The starting design is an 81-residue minibinder modelled against a jacalin-type lectin domain-containing protein from Flavobacteriales.

Target: MNHYIIKSIGGGGGSLFDMSTVQSVGIHAGKYVDQIIINGVTHGGGGGDNDGTLILEDDEFVERIDYRAGKYIDYIKFTTNKNRSIAGGGRGGSENTIDGKLIAISGQSGEYVDSLNFLLETN

Starting design: QEKEYKVGASLVTSPEGRKILQELLGDLRSLPDEEALKVYEEKKKIFKEKAKTVPEEKKEVYEDFEEFAKDAIKQLEEALK

A model of the two together, with the target as the first chain:
Amino acid sequence: MNHYIIKSIGGGGGSLFDMSTVQSVGIHAGKYVDQIIINGVTHGGGGGDNDGTLILEDDEFVERIDYRAGKYIDYIKFTTNKNRSIAGGGRGGSENTIDGKLIAISGQSGEYVDSLNFLLETN
Amino acid sequence: QEKEYKVGASLVTSPEGRKILQELLGDLRSLPDEEALKVYEEKKKIFKEKAKTVPEEKKEVYEDFEEFAKDAIKQLEEALK
Repeated sequence: MNHYIIKSIGGGGGSLFDMSTVQSVGIHAGKYVDQIIINGVTHGGGGGDNDGTLILEDDEFVERIDYRAGKYIDYIKFTTNKNRSIAGGGRGGSENTIDGKLIAISGQSGEYVDSLNFLLETN
Repeated sequence: QEKEYKVGASLVTSPEGRKILQELLGDLRSLPDEEALKVYEEKKKIFKEKAKTVPEEKKEVYEDFEEFAKDAIKQLEEALK
């Protein structure tokens, strides 16, 4: 029997972007996460440095998310079951960890990524 | 703050379920808690009535939406204390 949860982080600003399953994730960031790029679709503003793109393999999934957040997402790191990761952002706030198999992401964004919702499968 | 919501499986396995879920999450994120509570109380009533009137194959989806709304209402009420 599979259990599902939403973990919701960040602030209330910006505009909603649609929930998508995850085949790839990219990050542009500086002091905050400026953009999250999900399956090649960019959410956020035009600033920040390109921290790369993680393209998941067929048997690969994100199983751990480390983040820092307040009014915006300050920092995010996605780590897969194959111990590959992508990370970006600044040192604001306190670091927290979410465990679970990432199924899909939605959120809100503007000049930055304001918030993220993670749909997770847990045991 | 990090918030956690339990999600019924029927909401995850369909594109329609995921679309409605993201809209519900948007209301929670974007509205002040008092306004979100009023919106969620109304949506809960709608989901409850839908669960009674839709074809059998759709009943579980609306029951899961009602349960999601109940959980969110509890969290909003606690935050407003």

All structures and binding effects here are computed predictions, not experimental measurements.

The binder lays a short strand along target residues Tyr4 to Ser8, joined by backbone hydrogen bonds. Its first helix meets target Tyr4 and Leu119, while its second crosses target Ile6 and reaches the loop carrying Asp18 and Met19. Each candidate swaps binder residues in the current lead, the best design so far, and is compared with it.

## Candidate 1

What do Glu2→Asn, Glu4→Arg and Gln22→Met do together? Both glutamates form salt bridges with target Lys7, and Gln22 hydrogen-bonds to target Asp18 and the Met19 backbone.

Prediction: The candidate underperforms badly in silico, and no reliable bound arrangement emerges. Removing two negative charges and adding a positive one beside target Lys7 may be responsible, though the swaps cannot be separated.

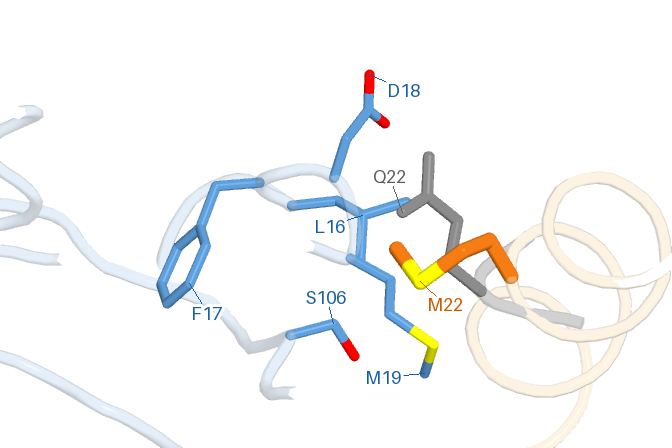
Gln22→Met near target Asp18 and Met19, with the old side chain gray, the new one orange and target residues blue. In every panel, a dashed line is a polar contact in that particular model; only those that persist from model to model count as bonds in the text.

## Candidate 2

How does Leu21→Phe fare in the second helix, where leucine rests against target Ile6?

Prediction: In silico, it underperforms by a wide margin. Phenylalanine still touches target Ile6, so the contacts do not explain the drop. The rigid ring may fit poorly in a space suited to leucine.

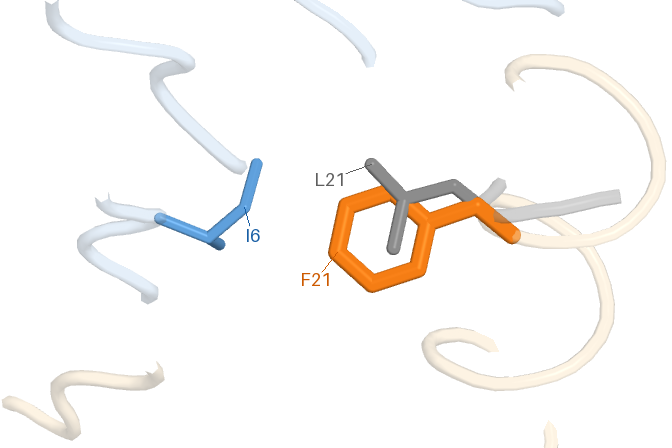
Leu21→Phe beside target Ile6.

## Candidate 3

What follows from Glu4→Gln, Arg18→Lys and Leu25→Phe? Glu4 pairs with target Lys7, Arg18 touches target Met19, and Leu25 lies against target Ile6 and Asn117.

Prediction: The trio underperforms in silico. Gln4 lacks the salt bridge, Lys18 makes no lasting contact, and Phe25 keeps leucine's partners. Binder Arg29 changes contacts and Ser30 loses its hydrogen bond to target Gln108, suggesting a disturbed second helix.

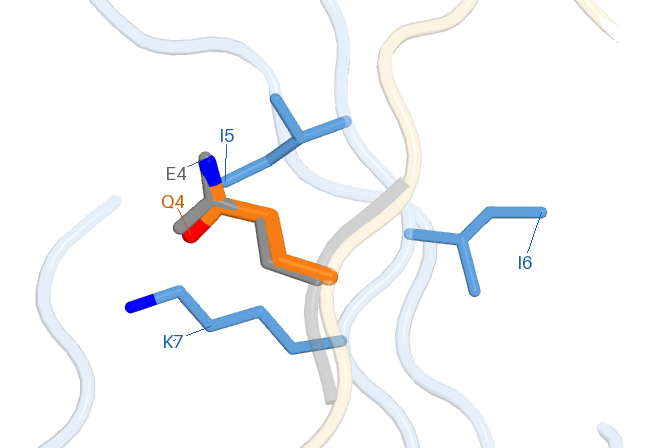
Glu4→Gln near target Ile5 and Lys7.

## Candidate 4

What does Glu4→Ala do alone, at a strand position that touches target Ile5 and pairs with target Lys7?

Prediction: It roughly matches the current lead in silico and is not kept. Alanine touches both residues without a salt bridge, so that bridge seems dispensable, at least with binder Glu2 present.

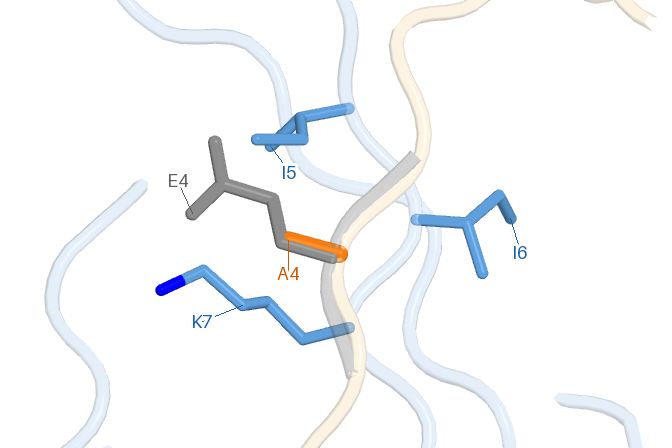
Glu4→Ala near target Ile5 and Lys7.

## Candidate 5

How does Gln22→His compare, given glutamine's hydrogen bonds to target Asp18 and Met19?

Prediction: The two are about level in silico, and glutamine stays. Histidine bonds to target Asp18 and the Phe17 backbone and touches target Leu16 and Ser106, apparently an even trade for the lost contact with target Met19.

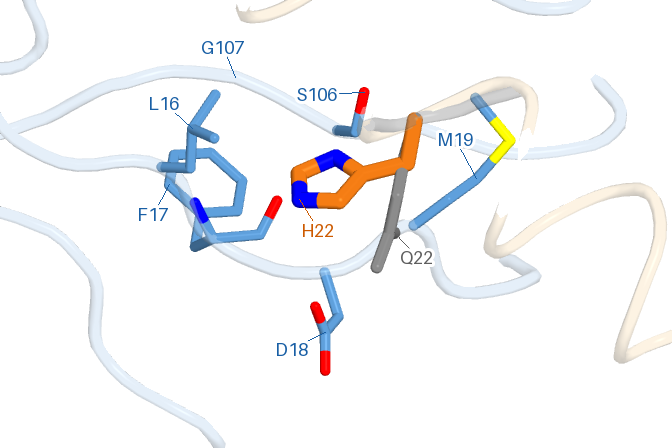
Gln22→His among target Leu16, Phe17, Asp18, Met19 and Ser106.

## Candidate 6

What comes of Lys3→Glu, Lys6→Phe and Leu25→Gln? The Lys3 backbone pairs with target Ser8, Lys6 only grazes target Tyr4 and Ile5, and Leu25 meets target Ile6 and Asn117.

Prediction: This set underperforms severely in silico, and its placement on the target is uncertain. A polar glutamine over hydrophobic target Ile6 is a plausible cost, but the strand swaps may contribute.

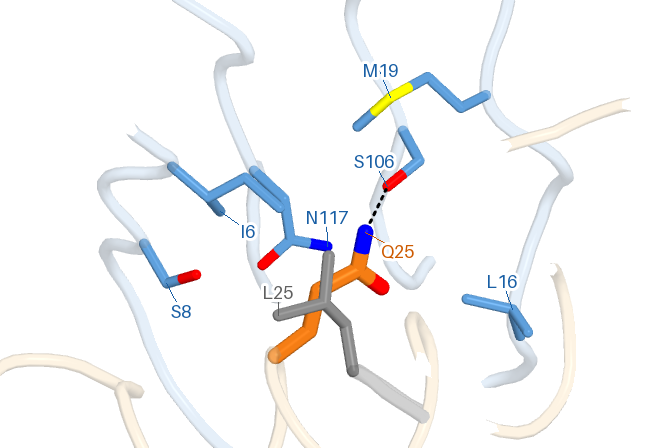
Leu25→Gln near target Ile6 and Asn117.

## Candidate 7

What is the effect of Lys3→Leu, where the strand's backbone bonds to target Ser8?

Prediction: Little changes in silico, so lysine remains. The bond persists, and binder Val7 gains contact with target Leu119. A position that works through its backbone probably allows some freedom of side chain.

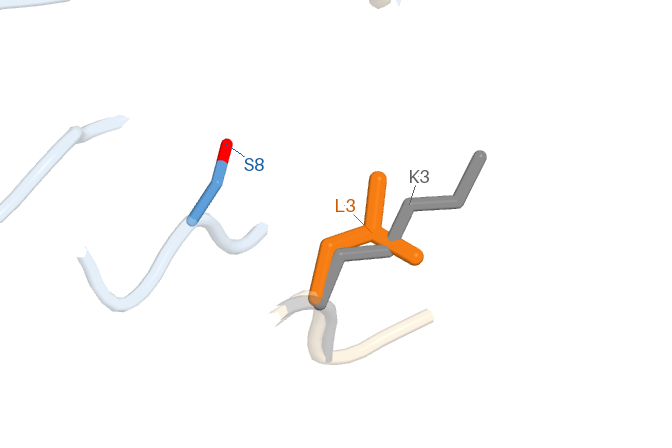
Lys3→Leu opposite target Ser8.

## Candidate 8

How does Arg18→Val fare in the second helix, where arginine leans on target Met19?

Prediction: It effectively ties in silico and is set aside. Valine also touches target Met19, suggesting that this contact needs no positive charge.

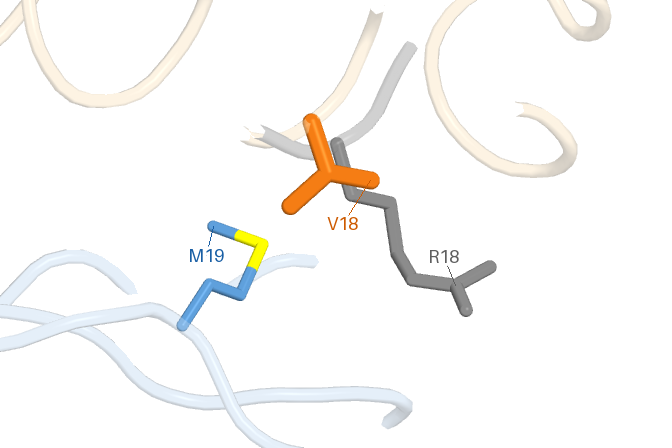
Arg18→Val beside target Met19.

## Candidate 9

What happens with Lys6→Ala, Val7→Leu and Gln22→Arg? Lys6 skims the target strand, Val7 bonds to the target Tyr4 backbone and touches Tyr4 through Ile6, and Gln22 engages target Asp18 and Met19.

Prediction: The combination underperforms heavily in silico. Positions 6 and 7 keep their contacts, while Arg22 leaves target Met19, touches target Leu16 and forms a salt bridge with target Asp18. Extra bulk at 7 or 22 may outweigh the new charge pair.

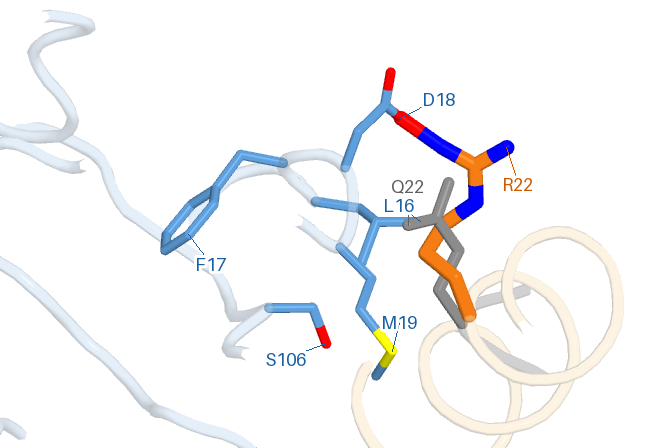
Gln22→Arg near target Leu16, Asp18 and Met19.

## Candidate 10

What does Arg18→Met do at the position facing target Met19?

Prediction: It outperforms the start in silico and becomes the current lead. Methionine keeps that contact and adds target Ala104, while binder Val7 reaches target Leu119. A flexible, uncharged chain probably suits this hydrophobic patch, and it extends farther than valine.

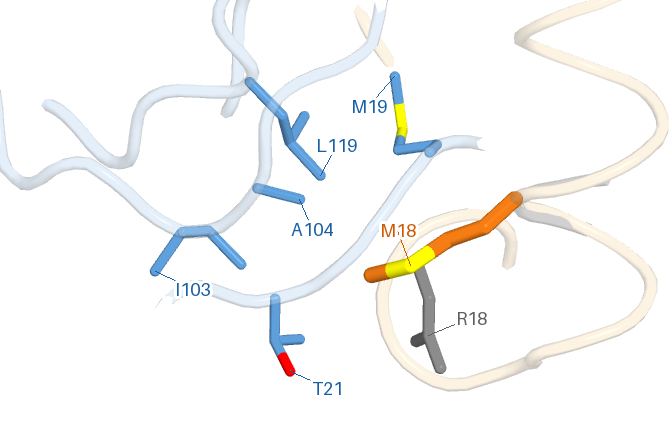
Arg18→Met among target Met19, Ala104 and Leu119.

## Candidate 11

How does Glu2→Tyr compare? This loop glutamate forms a salt bridge with target Lys7, hydrogen-bonds to target Tyr67 and touches target Ile9 and Ile98.

Prediction: Tyrosine underperforms in silico. It hydrogen-bonds to target Lys7 and still meets Ile98, but loses the salt bridge and the contacts with target Ile9 and Tyr67. The carboxylate seems better able to satisfy both polar partners.

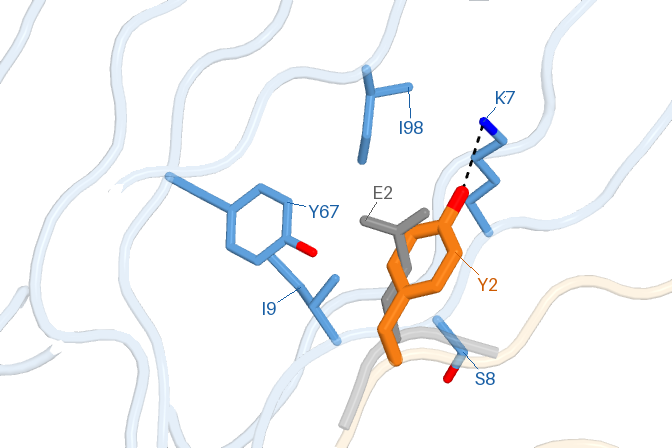
Glu2→Tyr among target Lys7, Ile9, Tyr67 and Ile98.

## Candidate 12

What follows from Gln22→Ser, which shortens the side chain bonded to target Asp18 and Met19?

Prediction: In silico, it outperforms the current lead and is carried forward with Met18. Serine keeps the bond to the target Met19 backbone and still touches Asp18. Binder Lys19 now forms a salt bridge with target Asp18, and binder Met18 reaches target Thr21, perhaps because the smaller residue gives its neighbours room.

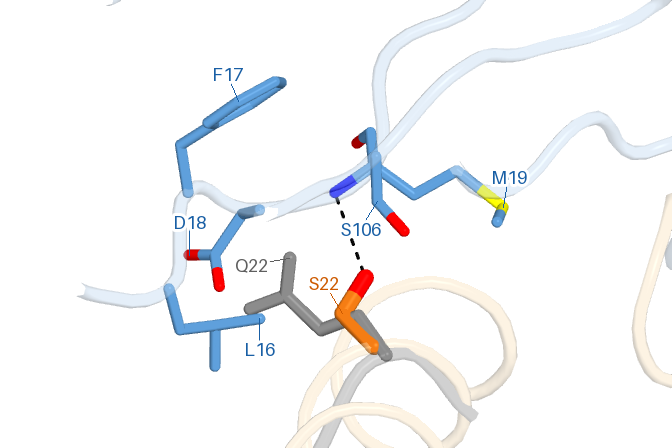
Gln22→Ser beside target Asp18 and Met19.

## Candidate 13

What does Lys19→Arg do where lysine pairs with target Asp18?

Prediction: The result is about even in silico, and lysine is retained. Arginine only brushes target Asp18, so the salt bridge probably contributes little and is unlikely to explain serine's advantage alone.

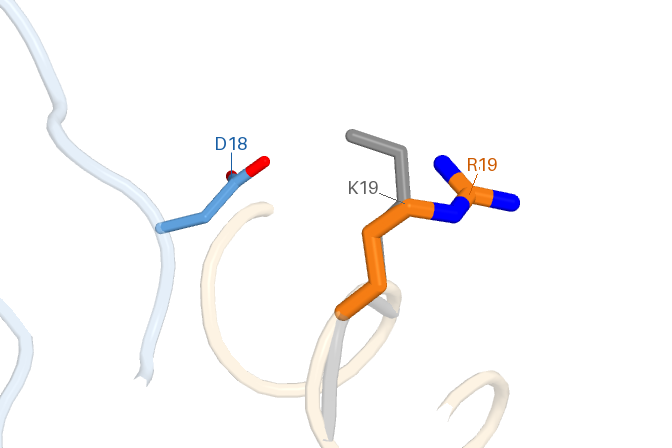
Lys19→Arg near target Asp18.

## Candidate 14

How does Tyr5→Arg fare in the strand, where tyrosine both lies against target Ile6 and pairs with its backbone?

Prediction: The swap underperforms in silico. The backbone bond survives but the side-chain contact goes, and binder Arg29 shifts from target Ser8 and Ile9 toward target Gly11, Gly12 and Gln108. An aromatic ring likely covers isoleucine better than a charged chain does.

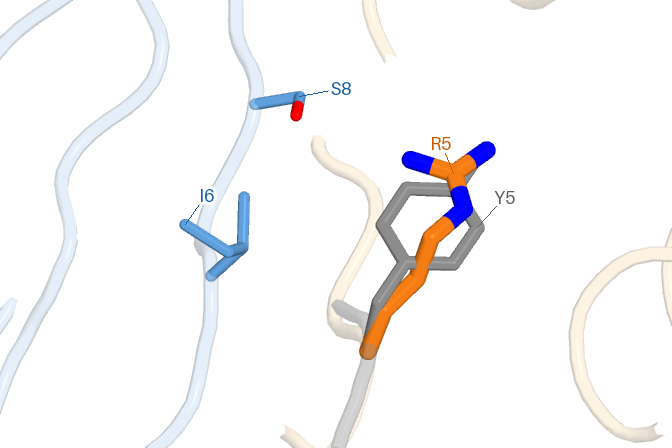
Tyr5→Arg near target Ile6 and Ser8.

## Candidate 15

What do Ser22→Asn, Tyr40→Met and Phe65→Leu do together? Ser22 meets target Asp18 and Met19, while Tyr40 and Phe65, in the third and fourth helices, have no lasting target contact.

Prediction: Together they outperform the current lead in silico, and all are kept. Asn22 touches target Leu16 and bonds to target Ser106 and the Phe17 backbone. Binder Arg29 adds target Gly11, Gly12 and Gln108, while Met18 loses target Thr21 and Ala104. The new bonds may help, but Met40 and Leu65, still outside the interface, could also act through the binder's fold.

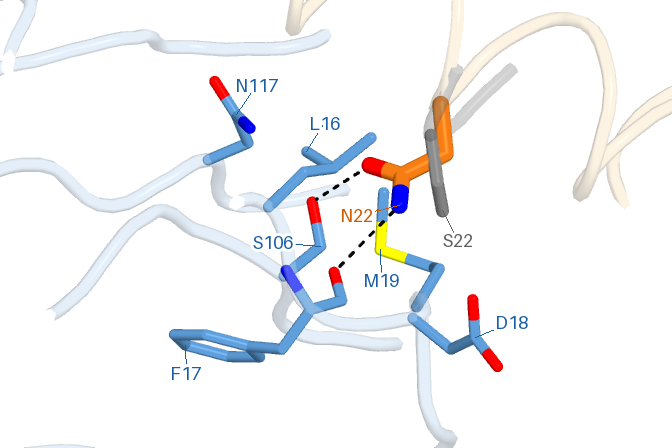
Ser22→Asn among target Leu16, Phe17 and Ser106.

## Candidate 16

What comes of Lys3→Trp, Val12→Tyr and Asn22→Gln? The Lys3 backbone pairs with target Ser8, Val12 in the first helix touches target Tyr4 and Leu119, and Asn22 bonds to target Phe17 and Ser106.

Prediction: The candidate underperforms sharply in silico. Trp3 keeps the backbone bond, Tyr12 adds target Ile103, and Gln22 returns to target Asp18 and Met19. Binder Glu2 loses target Ile98 and the Tyr5 side chain leaves target Ile6, so the added bulk may unsettle the strand.

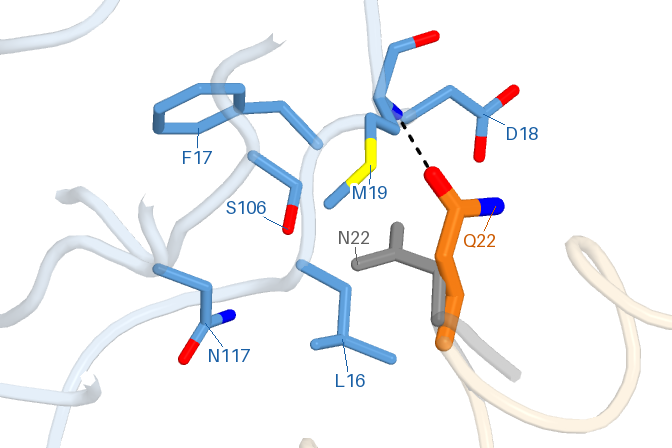
Asn22→Gln near target Phe17, Asp18, Met19 and Ser106.

## Candidate 17

What is the effect of Ala9→Lys, Leu25→Ile and Arg29→Asn? Ala9 touches target Tyr4, Leu25 meets target Ile6 and Asn117, and Arg29 spans target Ser8 to Gly12, Gln108 and Ser115.

Prediction: Performance holds roughly steady in silico, and none is adopted. Lys9 and Ile25 keep the same partners, while Asn29 bonds to target Ser8 and Asn117. Arginine's broad reach appears replaceable, although the swaps could offset one another.

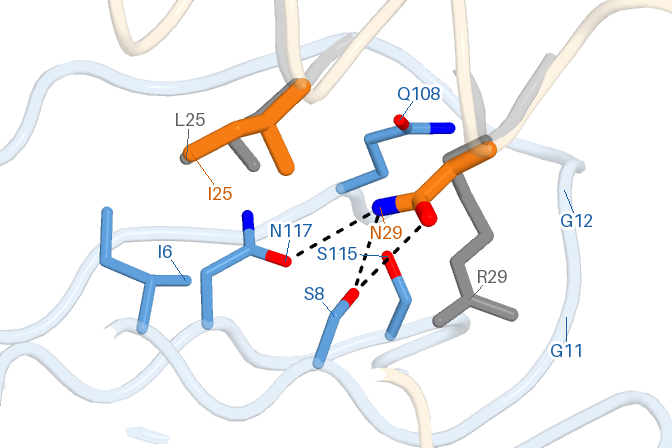
Arg29→Asn and Leu25→Ile near target Ile6, Ser8 and Asn117.

## Candidate 18

How does Asn22→His compare, given asparagine's bonds to target Ser106 and the Phe17 backbone?

Prediction: Histidine underperforms in silico. It keeps the bond to target Phe17 and touches target Leu16 and Asp18, but the Ser106 bond and binder Lys19's salt bridge disappear. The ring, which only matched glutamine earlier, may be too large for the closest fit.

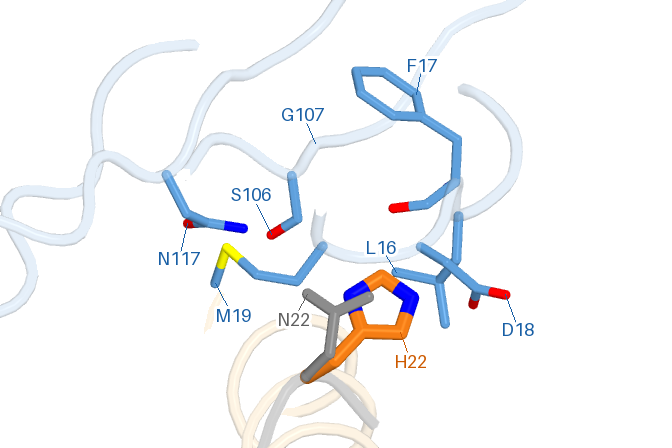
Asn22→His among target Leu16, Phe17, Asp18 and Ser106.

## The final design

Candidate 15 ranks highest and far outperforms the start in silico. It carries Arg18→Met, Gln22→Asn, Tyr40→Met and Phe65→Leu, and its interface is predicted with confidence.

Final design: QEKEYKVGASLVTSPEGMKILNELLGDLRSLPDEEALKVMEEKKKIFKEKAKTVPEEKKEVYEDLEEFAKDAIKQLEEALK

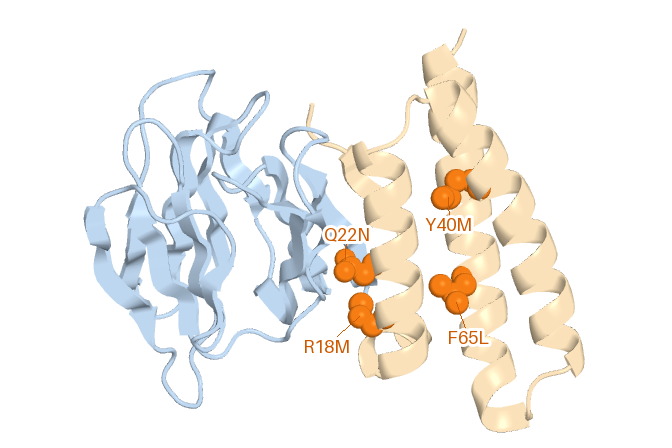
The final complex, with the target pale blue, the binder pale orange and side chains that differ from the start as orange spheres.

## What this target wants

The predictions favor a binder strand paired with target Tyr4 to Ser8, with glutamate at binder position 2 to meet target Lys7 and Tyr67. They also favor hydrophobic cover for target Tyr4, Ile6 and Leu119, supplied by binder Tyr5 and modest aliphatic side chains at 7, 12, 21 and 25.

Along the second helix, the preference is for methionine at 18 and a short hydrogen-bonding residue, serine or asparagine, at 22. Position 29 appears to accept arginine or asparagine as a partner for target Ser8, and the salt bridges from positions 4 and 19 seem optional.

The predictions disfavor tyrosine at 2, arginine at 5 and especially phenylalanine at 21. Larger residues at 7 and 12, and phenylalanine or glutamine at 25, also warrant caution, though that evidence comes only from combined swaps.